Scientist: The target is a RelA/SpoT domain protein from Coriobacteriales: MTECQTNDIRRMPGTASHAVPGIAPEVTPGPVPGAAPSPEAYYGERYATLLAARQQMDDLIEEFSRSRSDSDDLKPVVYHTSRVKSPASLMEKIARKGSCGTTFDDALSVGINDIVGLRVNCAFVDDVYATAAWVRSRDEVEVLNEKDYIAHPKPNGYRSLHLIVRLHRGAAALLPAVEIQLRTIATDFWATLEHKIKYKKTIENPELMQAELKRCADEIAAVDLSMQAIRNVIRDAG

The starting design is a 77-residue minibinder: MEEKAREYAAFLKRAIERAGSGASKNLIRNFIAWLKNLADRYLNHDDSEEPYAAGEDGEFLRADIEFFRHLFEFLEQ

Predicted starting complex, target first:
């Protein structure tokens, strides 16, 4: 009998997407955050491939940005960020997915899709959808899953477009999937604030704070719609 | 990241100049004011702890904070 079965029984149902379960998972003797292995040590020989896959995905987003920046207008992608998931974050996610293991292979076995992940921040809502359509149009890209939280926001007001993609060539082809999250500047800023507020340890009235964050998210969505509506005026004036 | 923030700040300023109505100009100004107000309240006190560096996608958060700090610097100019 392995220790894995005992840990699975005591596994807490929380997730990192809301505040409580991702803060202090004490159900396993996980590494202290300052003791987590370096990416080089954790991923070993795979790390160079993961960095190359990350770069391949960065190049894909940059190609779209270049193809749409021949005018004097703002590029549709204001900035993007990519990363290889830190060992601490990956081990924590494996545990949330119900595995006793801590390795890259354990992550694959529980279907983790964001070991390489991208965040794409666009000026306008239409640019979010245009970027997603560009990615889907690529012959090397297969979209495995799409969740449109812009059209169907989460209950807390979270708005983003999530793509899970598989690449059929290049270094990224060695991964089962890559995750791309597409947002506007405004919805990304809201997500940043929501995250920082959730980690404040002294929230006196969390229900009121959650309601206010939700109202804020709805105001941002209305502002994004207004910005979208005046986009043609900006373009025609140039 | 600094250059991206500069480009977006410049875009917002040009959009105000190009907007054909006072209502459209005020929409963009209100968006900028809204961003600045929230940034002033929430971006200036995270150095003493890094609770979001582990167990979450801290690289994304750091990039976003860096972008917004530069953005607000350029919007103040």
């Amino acid at each position: 009998m392995t220790e894995c079965q005992t840990n699975d029984i005591r596994r807490m149902p929380g997730t990192a997407s809301h505040a409580v379960p991702g803060i202090a998972p004490e159900v396993t003797p996980g590494p202290v955050p300052g003791a987590a292995p370096s990416p080089e040590a954790y991923y070993g020989e795979r790390y160079a491939t993961l960095l190359a896959a990350r770069q391949q995905m960065d190049d894909l987003i940059e190609e779209f940005s270049r193809s749409r920046s021949d005018s004097d207008d703002l590029k549709p992608v204001v900035y993007h960020t990519s990363r290889v998931k830190s060992p601490a974050s990956l081990m924590e996610k494996i545990a949330r997915k119900g595995s006793c293991g801590t390795t890259f292979d354990d992550a694959l076995s529980v279907g983790i899709n964001d070991i390489v992940g991208l965040r794409v921040n666009c000026a306008f809502v239409d640019d979010v959808y245009a970027t997603a359509a560009w990615v889907r149009s690529r012959d090397e890209v297969e979209v495995l899953n799409e969740k449109d939280y812009i059209a169907h926001p989460k209950p807390n007001g979270y708005r983003s477009l999530h793509l899970i993609v598989r690449l059929h060539r290049g270094a990224a082809a060695l991964l089962p999937a890559v995750e791309i999250q597409l947002r506007t500047i405004a919805t990304d800023f809201w997500a940043t604030l929501e995250h920082k507020i959730k980690y404040k340890k002294t929230i006196e009235n969390p229900e009121l704070m959650q309601a206010e964050l939700k109202r804020c998210a709805d105001e941002i969505a209305a502002v994004d719609l207004s910005m979208q509506a005046i986009r043609n005026v900006i373009r025609d004036a140039g | 990241m600094e250059e991206k923030a500069r480009e977006y700040a410049a875009f917002l300023k040009r959009a105000i100049e190009r907007a054909g109505s006072g209502a459209s100009k005020n929409l963009i100004r209100n968006f900028i004011a809204w961003l600045k107000n929230l940034a002033d309240r929430y971006l200036n006190h995270d150095d003493s702890e890094e609770p979001y560096a582990a167990g979450e996608d801290g690289e994304f958060l750091r990039a976003d904070i860096e972008f917004f700090r530069h953005l607000f610097e350029f919007l103040e100019q």

How does it sit?

Colleague: Binder helices 1 and 2 cover a largely hydrophobic target surface that includes Phe189, Leu193, Val223 and Ile234. Helix 4 lies against the target's strands, around Tyr79 to Arg83, while the binder's loops reach polar residues. Every structure and outcome here comes from comparing computer predictions, with nothing measured.

Scientist: Binder Ala15, in helix 1, touches target Ile234. Is A15F good or bad for binding?

Colleague: Good, by a large predicted margin. Phenylalanine keeps that contact and adds target Phe124, Met227, Ile230 and Arg231. A larger hydrophobic side chain probably fills space that alanine leaves empty. This design becomes the reference, on which further changes are made.

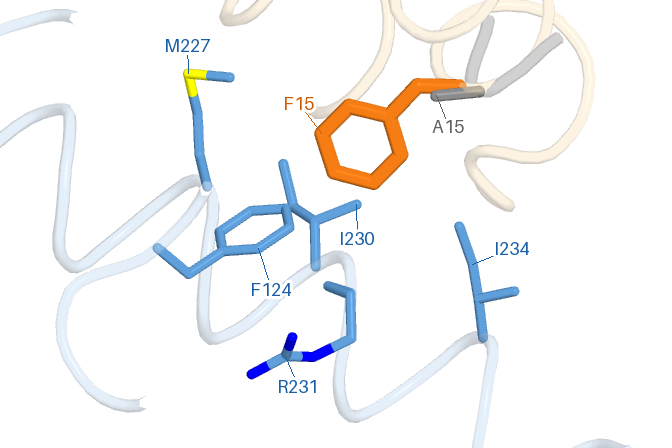
A15F, with the old side chain gray, the new one orange, and target Phe124, Met227, Ile230, Arg231 and Ile234 blue. Dashes in these pictures mark polar contacts in a single prediction; a bond that most other predictions lack is treated as absent in the text.

Scientist: In the binder's loops, Asp47 forms a salt bridge with target Lys196, and Gly55 grazes target Ser86 and Ser89. Binder Pro51, in helix 3, has no steady contact. What does D47E+P51F+G55S do to binding?

Colleague: It strengthens predicted binding and becomes the reference. The glutamate keeps the salt bridge, the phenylalanine lies against target His195, Lys196 and Tyr199, and the serine brushes target Ser89 and His195. The ring's new packing is a plausible cause, though this design cannot separate the changes.

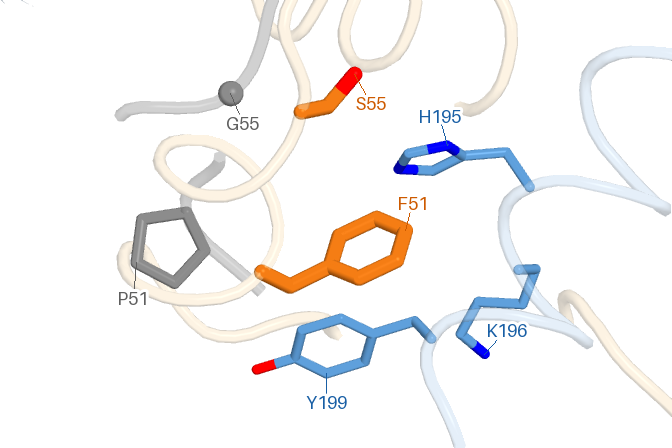
P51F and G55S near target His195, Lys196 and Tyr199, with the old binder laid onto the new pose.

Scientist: Binder Tyr8, in helix 1, rests on target Leu74, Val78 and Ile185, while binder loop residue His45 skims target Lys196. Does Y8R+H45S make the association less stable?

Colleague: No, predicted stability is about the same, so the reference stands. Arginine keeps only target Val78, while serine hydrogen-bonds to target Lys196. The loss and gain may offset each other.

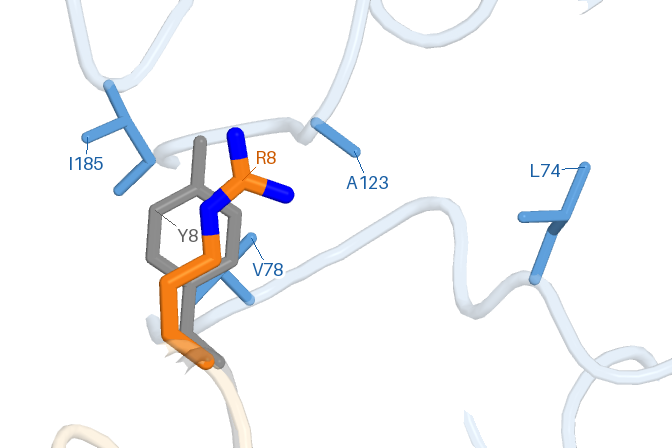
Y8R beside target Leu74, Val78, Ala123 and Ile185.

Scientist: In helix 2, binder Phe31 contacts target Ala186, Ile220, Val223 and Met227, and binder Tyr42 lies on target Leu193 and Ile197. Does F31G+Y42M retain less affinity than the reference?

Colleague: Yes, it is predicted to retain less, and is set aside. Methionine preserves the tyrosine's contacts, including a backbone hydrogen bond to target Lys196, but glycine scarcely reaches target Val223. Lost hydrophobic packing is the likely cost, and glycine can also loosen a helix, though neither change is tested alone.

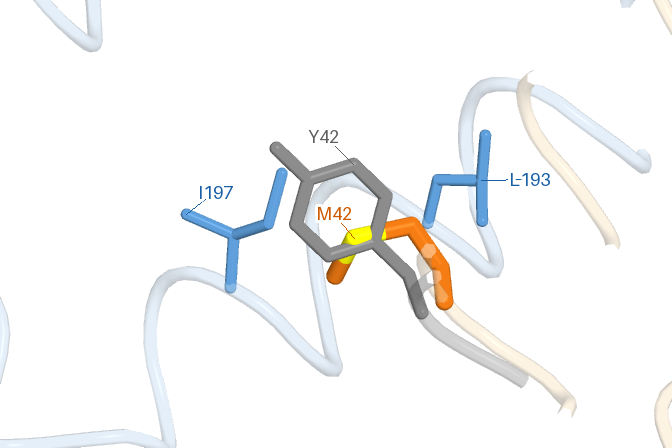
Y42M beside target Leu193 and Ile197.

Scientist: F11Y+F31D+L38F replaces that same Phe31. It also changes binder Phe11, which touches target Leu74 and Phe124 from helix 1, and binder Leu38, which touches target Phe189 and Leu193 from helix 2. Is affinity expected to increase?

Colleague: No, a decrease is expected, and the reference stays. The new residues at 11 and 38 keep their contacts, the latter adding target Cys216, but aspartate holds only target Val223. A short, charged side chain probably suits this greasy patch poorly. Both designs lacking binder Phe31 fare worse, which suggests its bulk matters.

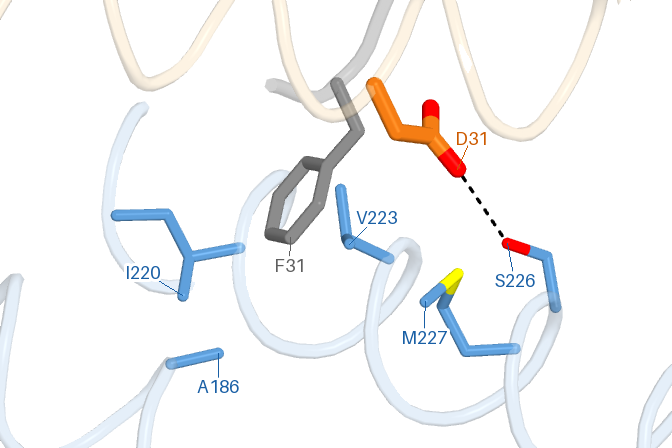
F31D among target Ala186, Ile220, Val223, Ser226 and Met227.

Scientist: Binder loop residue Glu47 leans on target Lys196 and pairs with its charge. Is going back with E47D good or bad for binding?

Colleague: Neither, by prediction, so glutamate stays. Aspartate makes the same contacts, so either acid seems to serve. That points to P51F, G55S or both as the source of the earlier gain.

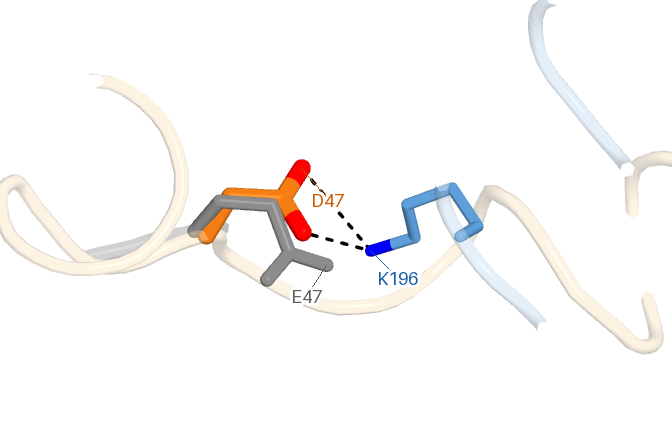
E47D beside target Lys196.

Scientist: Binder Phe15 sits among target Phe124, Met227, Ile230, Arg231 and Ile234. Binder loop residue Glu56 forms salt bridges with target Lys85, Lys93 and Arg96, close to the like-charged Asp114. What does F15L+E56D do?

Colleague: Nothing notable; predicted binding holds steady and neither change is kept. Leucine still reaches target Met227, Ile230 and Arg231, so an aliphatic side chain may fill enough of that space. Aspartate keeps the bridge to target Arg96 but sits near another target acid, Glu92.

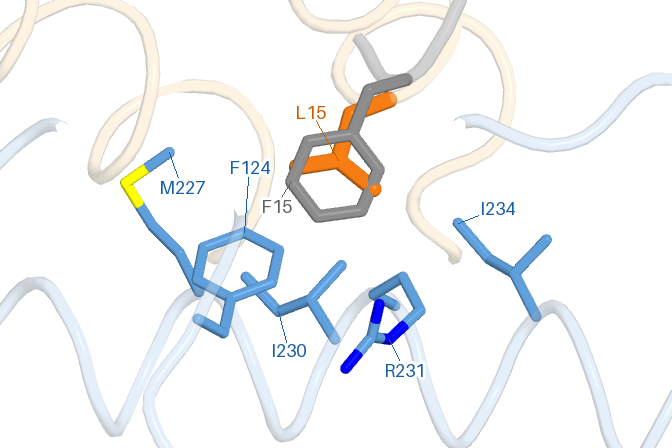
F15L among target Phe124, Met227, Ile230, Arg231 and Ile234.

Scientist: Binder Ala39, in helix 2, touches target Phe189, and binder Ser48, in helix 3, just reaches target Tyr199. Does A39F+S48L make the association less stable?

Colleague: No, the modelled association becomes more stable, and this is the new reference. Phenylalanine meets target Phe189, and leucine settles against target Lys196, which loses its salt bridge to binder Glu47. The larger side chains may bury more nonpolar surface, including the lysine's hydrocarbon stem, but neither can take the credit alone.

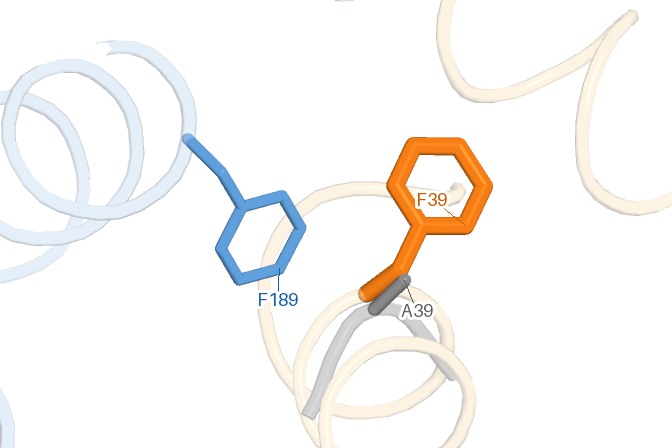
A39F beside target Phe189.

Scientist: Binder Glu56 now bridges to target Lys85 and Arg96, lies near target Asp114, and has a backbone hydrogen bond to target Ser89. Does E56D alone retain less affinity?

Colleague: No, predicted affinity is about the same, and the reference is unchanged. Aspartate gives up target Arg96 but adds a hydrogen bond to target Ser89 and avoids Asp114. This loop seems able to trade one polar contact for another.

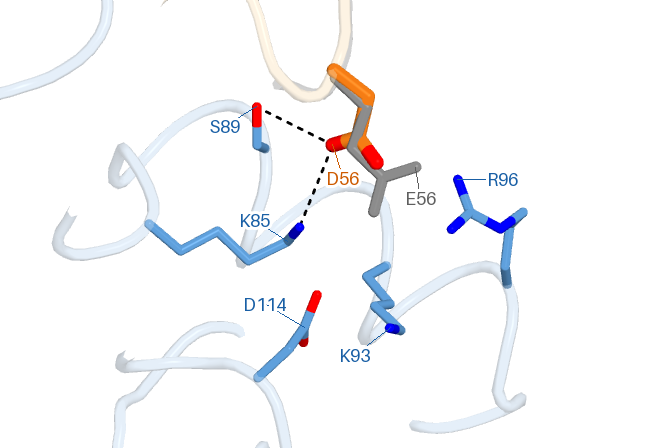
E56D near target Lys85, Ser89, Lys93, Arg96 and Asp114.

Scientist: L27F+E56Q removes that glutamate's charge and enlarges binder Leu27, which touches target Ser226 from helix 2. Should affinity rise?

Colleague: No real change is expected, and neither is carried forward. Phenylalanine adds target Val223 and Met227, while glutamine replaces the salt bridges with hydrogen bonds to target Ser89 and Arg96. Binder Phe31 loses target Ile220, which may cancel the added packing.

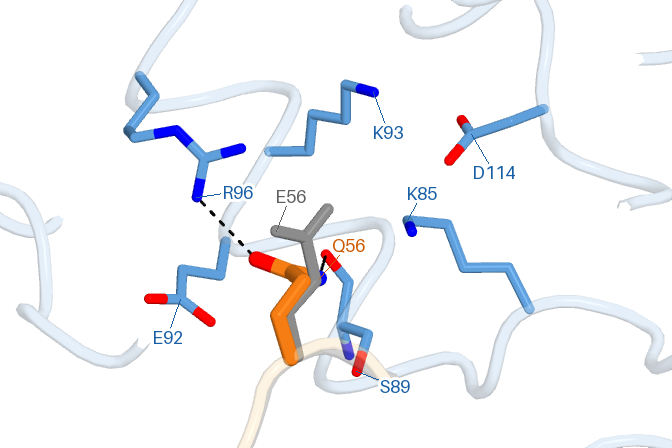
E56Q near target Lys85, Ser89, Glu92, Lys93, Arg96 and Asp114.

Scientist: Binder Arg18, in helix 1, lies against target Ile234. Is R18Y good or bad for binding?

Colleague: Neither good nor bad in the prediction, so arginine stays. Tyrosine touches the same residue, suggesting that its ring and arginine's stem do a similar job.

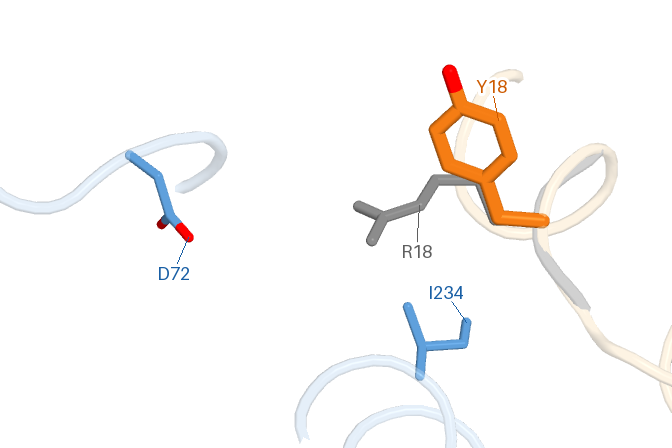
R18Y near target Asp72 and Ile234.

Scientist: Binder Leu43, in helix 2, nestles among target Phe189, Thr192, Leu193 and Lys196. Binder Glu50, in helix 3, grazes target Tyr199, and binder Phe68, in helix 4, meets target Phe189. What does L43E+E50Q+F68K do?

Colleague: It greatly weakens predicted binding and is dropped. The new glutamate forms salt bridges with target Lys196 and Lys200 but loses leucine's other contacts, and the glutamine remains marginal. The lysine still touches target Phe189, bridging to Asp188 and hydrogen-bonding to Thr192. Binder Trp34 also loses target Cys216 and Ile220. The new charge pairs probably fail to repay the lost packing and the cost of stripping water from charged groups, though the blame cannot be divided.

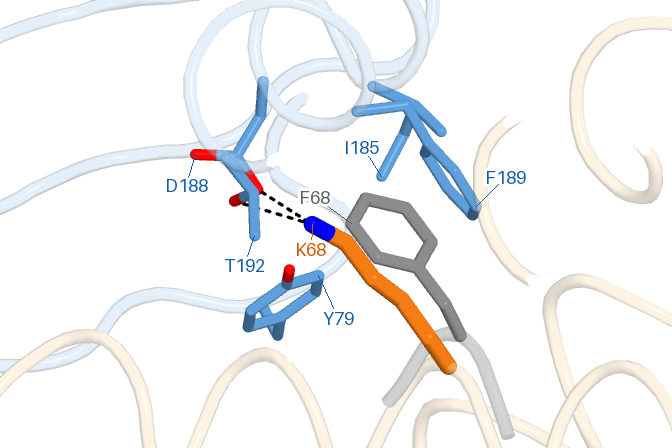
F68K among target Tyr79, Ile185, Asp188, Phe189 and Thr192.

Scientist: K4R+L43V+F67L shortens that same leucine. Binder Lys4, in helix 1, touches target Tyr79, and binder Phe67, in helix 4, covers target Val78, Tyr79 and Ile185. Is the association less stable?

Colleague: No, computed stability is about the same, and the reference holds. Arginine and the new leucine both touch target Tyr79, while valine keeps target Leu193 and Lys196. Binder Phe72 now reaches target Phe189, perhaps compensating for the smaller hydrophobic side chains.

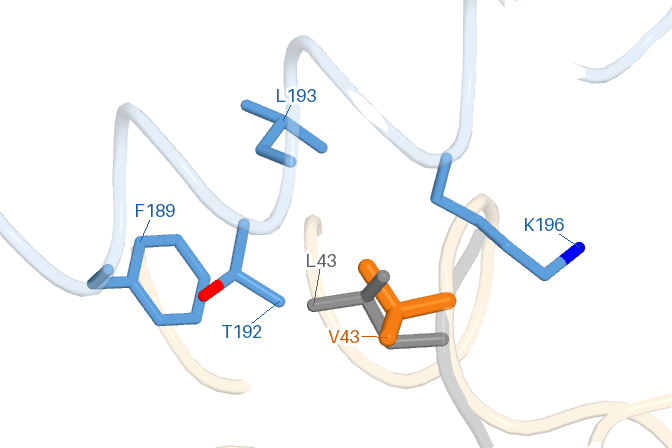
L43V beside target Phe189, Thr192, Leu193 and Lys196.

Scientist: In helix 2, binder Trp34 contacts target Cys216, Glu219 and Ile220, and binder Leu35 contacts target Phe189 and Ile220. Binder Glu56 has its bridges to target Lys85 and Arg96. Does W34F+L35M+E56D retain less affinity?

Colleague: No, it is predicted to retain about the same, and is not adopted. On the target, phenylalanine keeps Cys216 and Ile220, methionine keeps Phe189, and aspartate engages Lys85 and Ser89. Each change preserves the side chain's general character, which is probably enough.

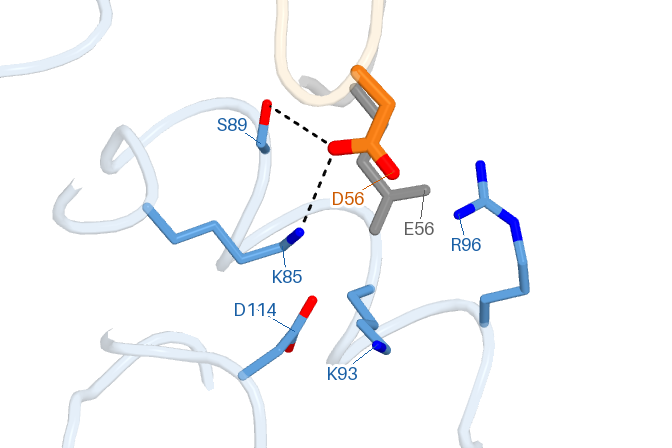
E56D with target Lys85, Ser89, Lys93, Arg96 and Asp114.

Scientist: Binder Leu27 touches target Ser226, and binder Leu43 touches target Phe189, Thr192, Leu193 and Lys196. Is L27V+L43N expected to increase affinity?

Colleague: No, a decrease is expected, so both leucines stay. Valine shifts to target Ile230, and asparagine makes only glancing contact with target Lys196, which binder Leu48 no longer touches. Designs with glutamate or asparagine at 43 suffer while the one with valine does not, so that position probably needs a nonpolar side chain, although each design carries other changes.

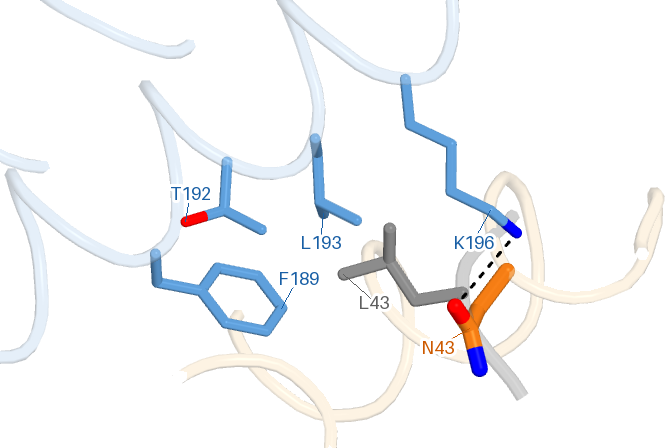
L43N beside target Phe189, Thr192, Leu193 and Lys196.

Scientist: Binder Trp34 lies over target Cys216, Glu219 and Ile220. Is W34Y good or bad for binding?

Colleague: Neither, as modelled, and tryptophan stays. Tyrosine keeps target Cys216 and Ile220, as phenylalanine does, so a smaller aromatic ring appears sufficient.

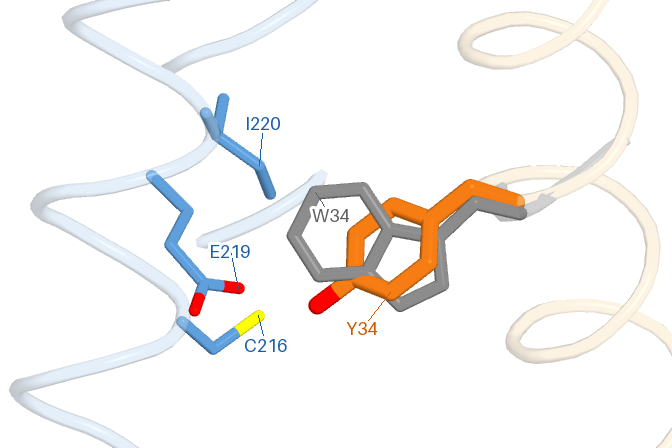
W34Y beside target Cys216, Glu219 and Ile220.

Scientist: Which design is best overall?

Colleague: The one carrying A15F+A39F+D47E+S48L+P51F+G55S. It is predicted to bind far better than the start, and its interface is modelled with confidence: MEEKAREYAAFLKRFIERAGSGASKNLIRNFIAWLKNLFDRYLNHDELEEFYAASEDGEFLRADIEFFRHLFEFLEQ

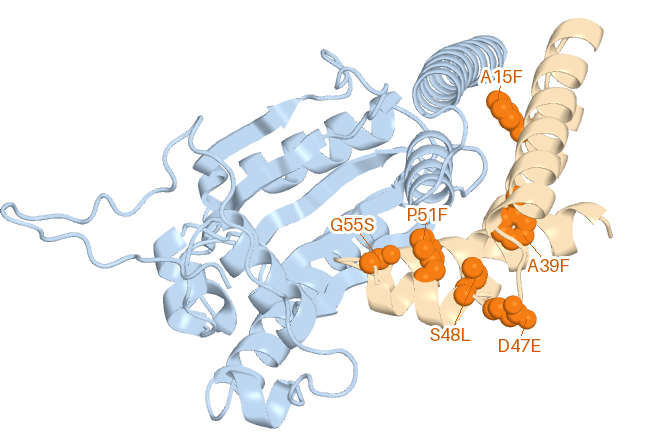
The whole final complex, with the target pale blue, the binder pale orange, and side chains that differ from the start as orange spheres.

Scientist: So what does this target want from a binder?

Colleague: The predictions favor hydrophobic coverage of its helices. The clearest case is binder position 15, where phenylalanine, or apparently leucine, fills the space by target Met227 and Ile230. Combined changes suggest keeping a bulky hydrophobe at binder 31, facing target Ile220 and Val223, and a nonpolar residue at binder 43, facing target Leu193. They also favor binder Phe51 with Ser55, near target His195, and binder Phe39 with Leu48, against target Phe189 and Lys196. Binder Phe60 packs broadly on the target's strands, but is never varied.

There is latitude at binder 18, in the choice of aromatic at 34, of acid at 47, and of acid or amide at 56. The predictions disfavor designs with glycine or aspartate at 31 or polar residues at 43, and most strongly the one that puts charges at both 43 and 68, around target Phe189, despite its new salt bridges.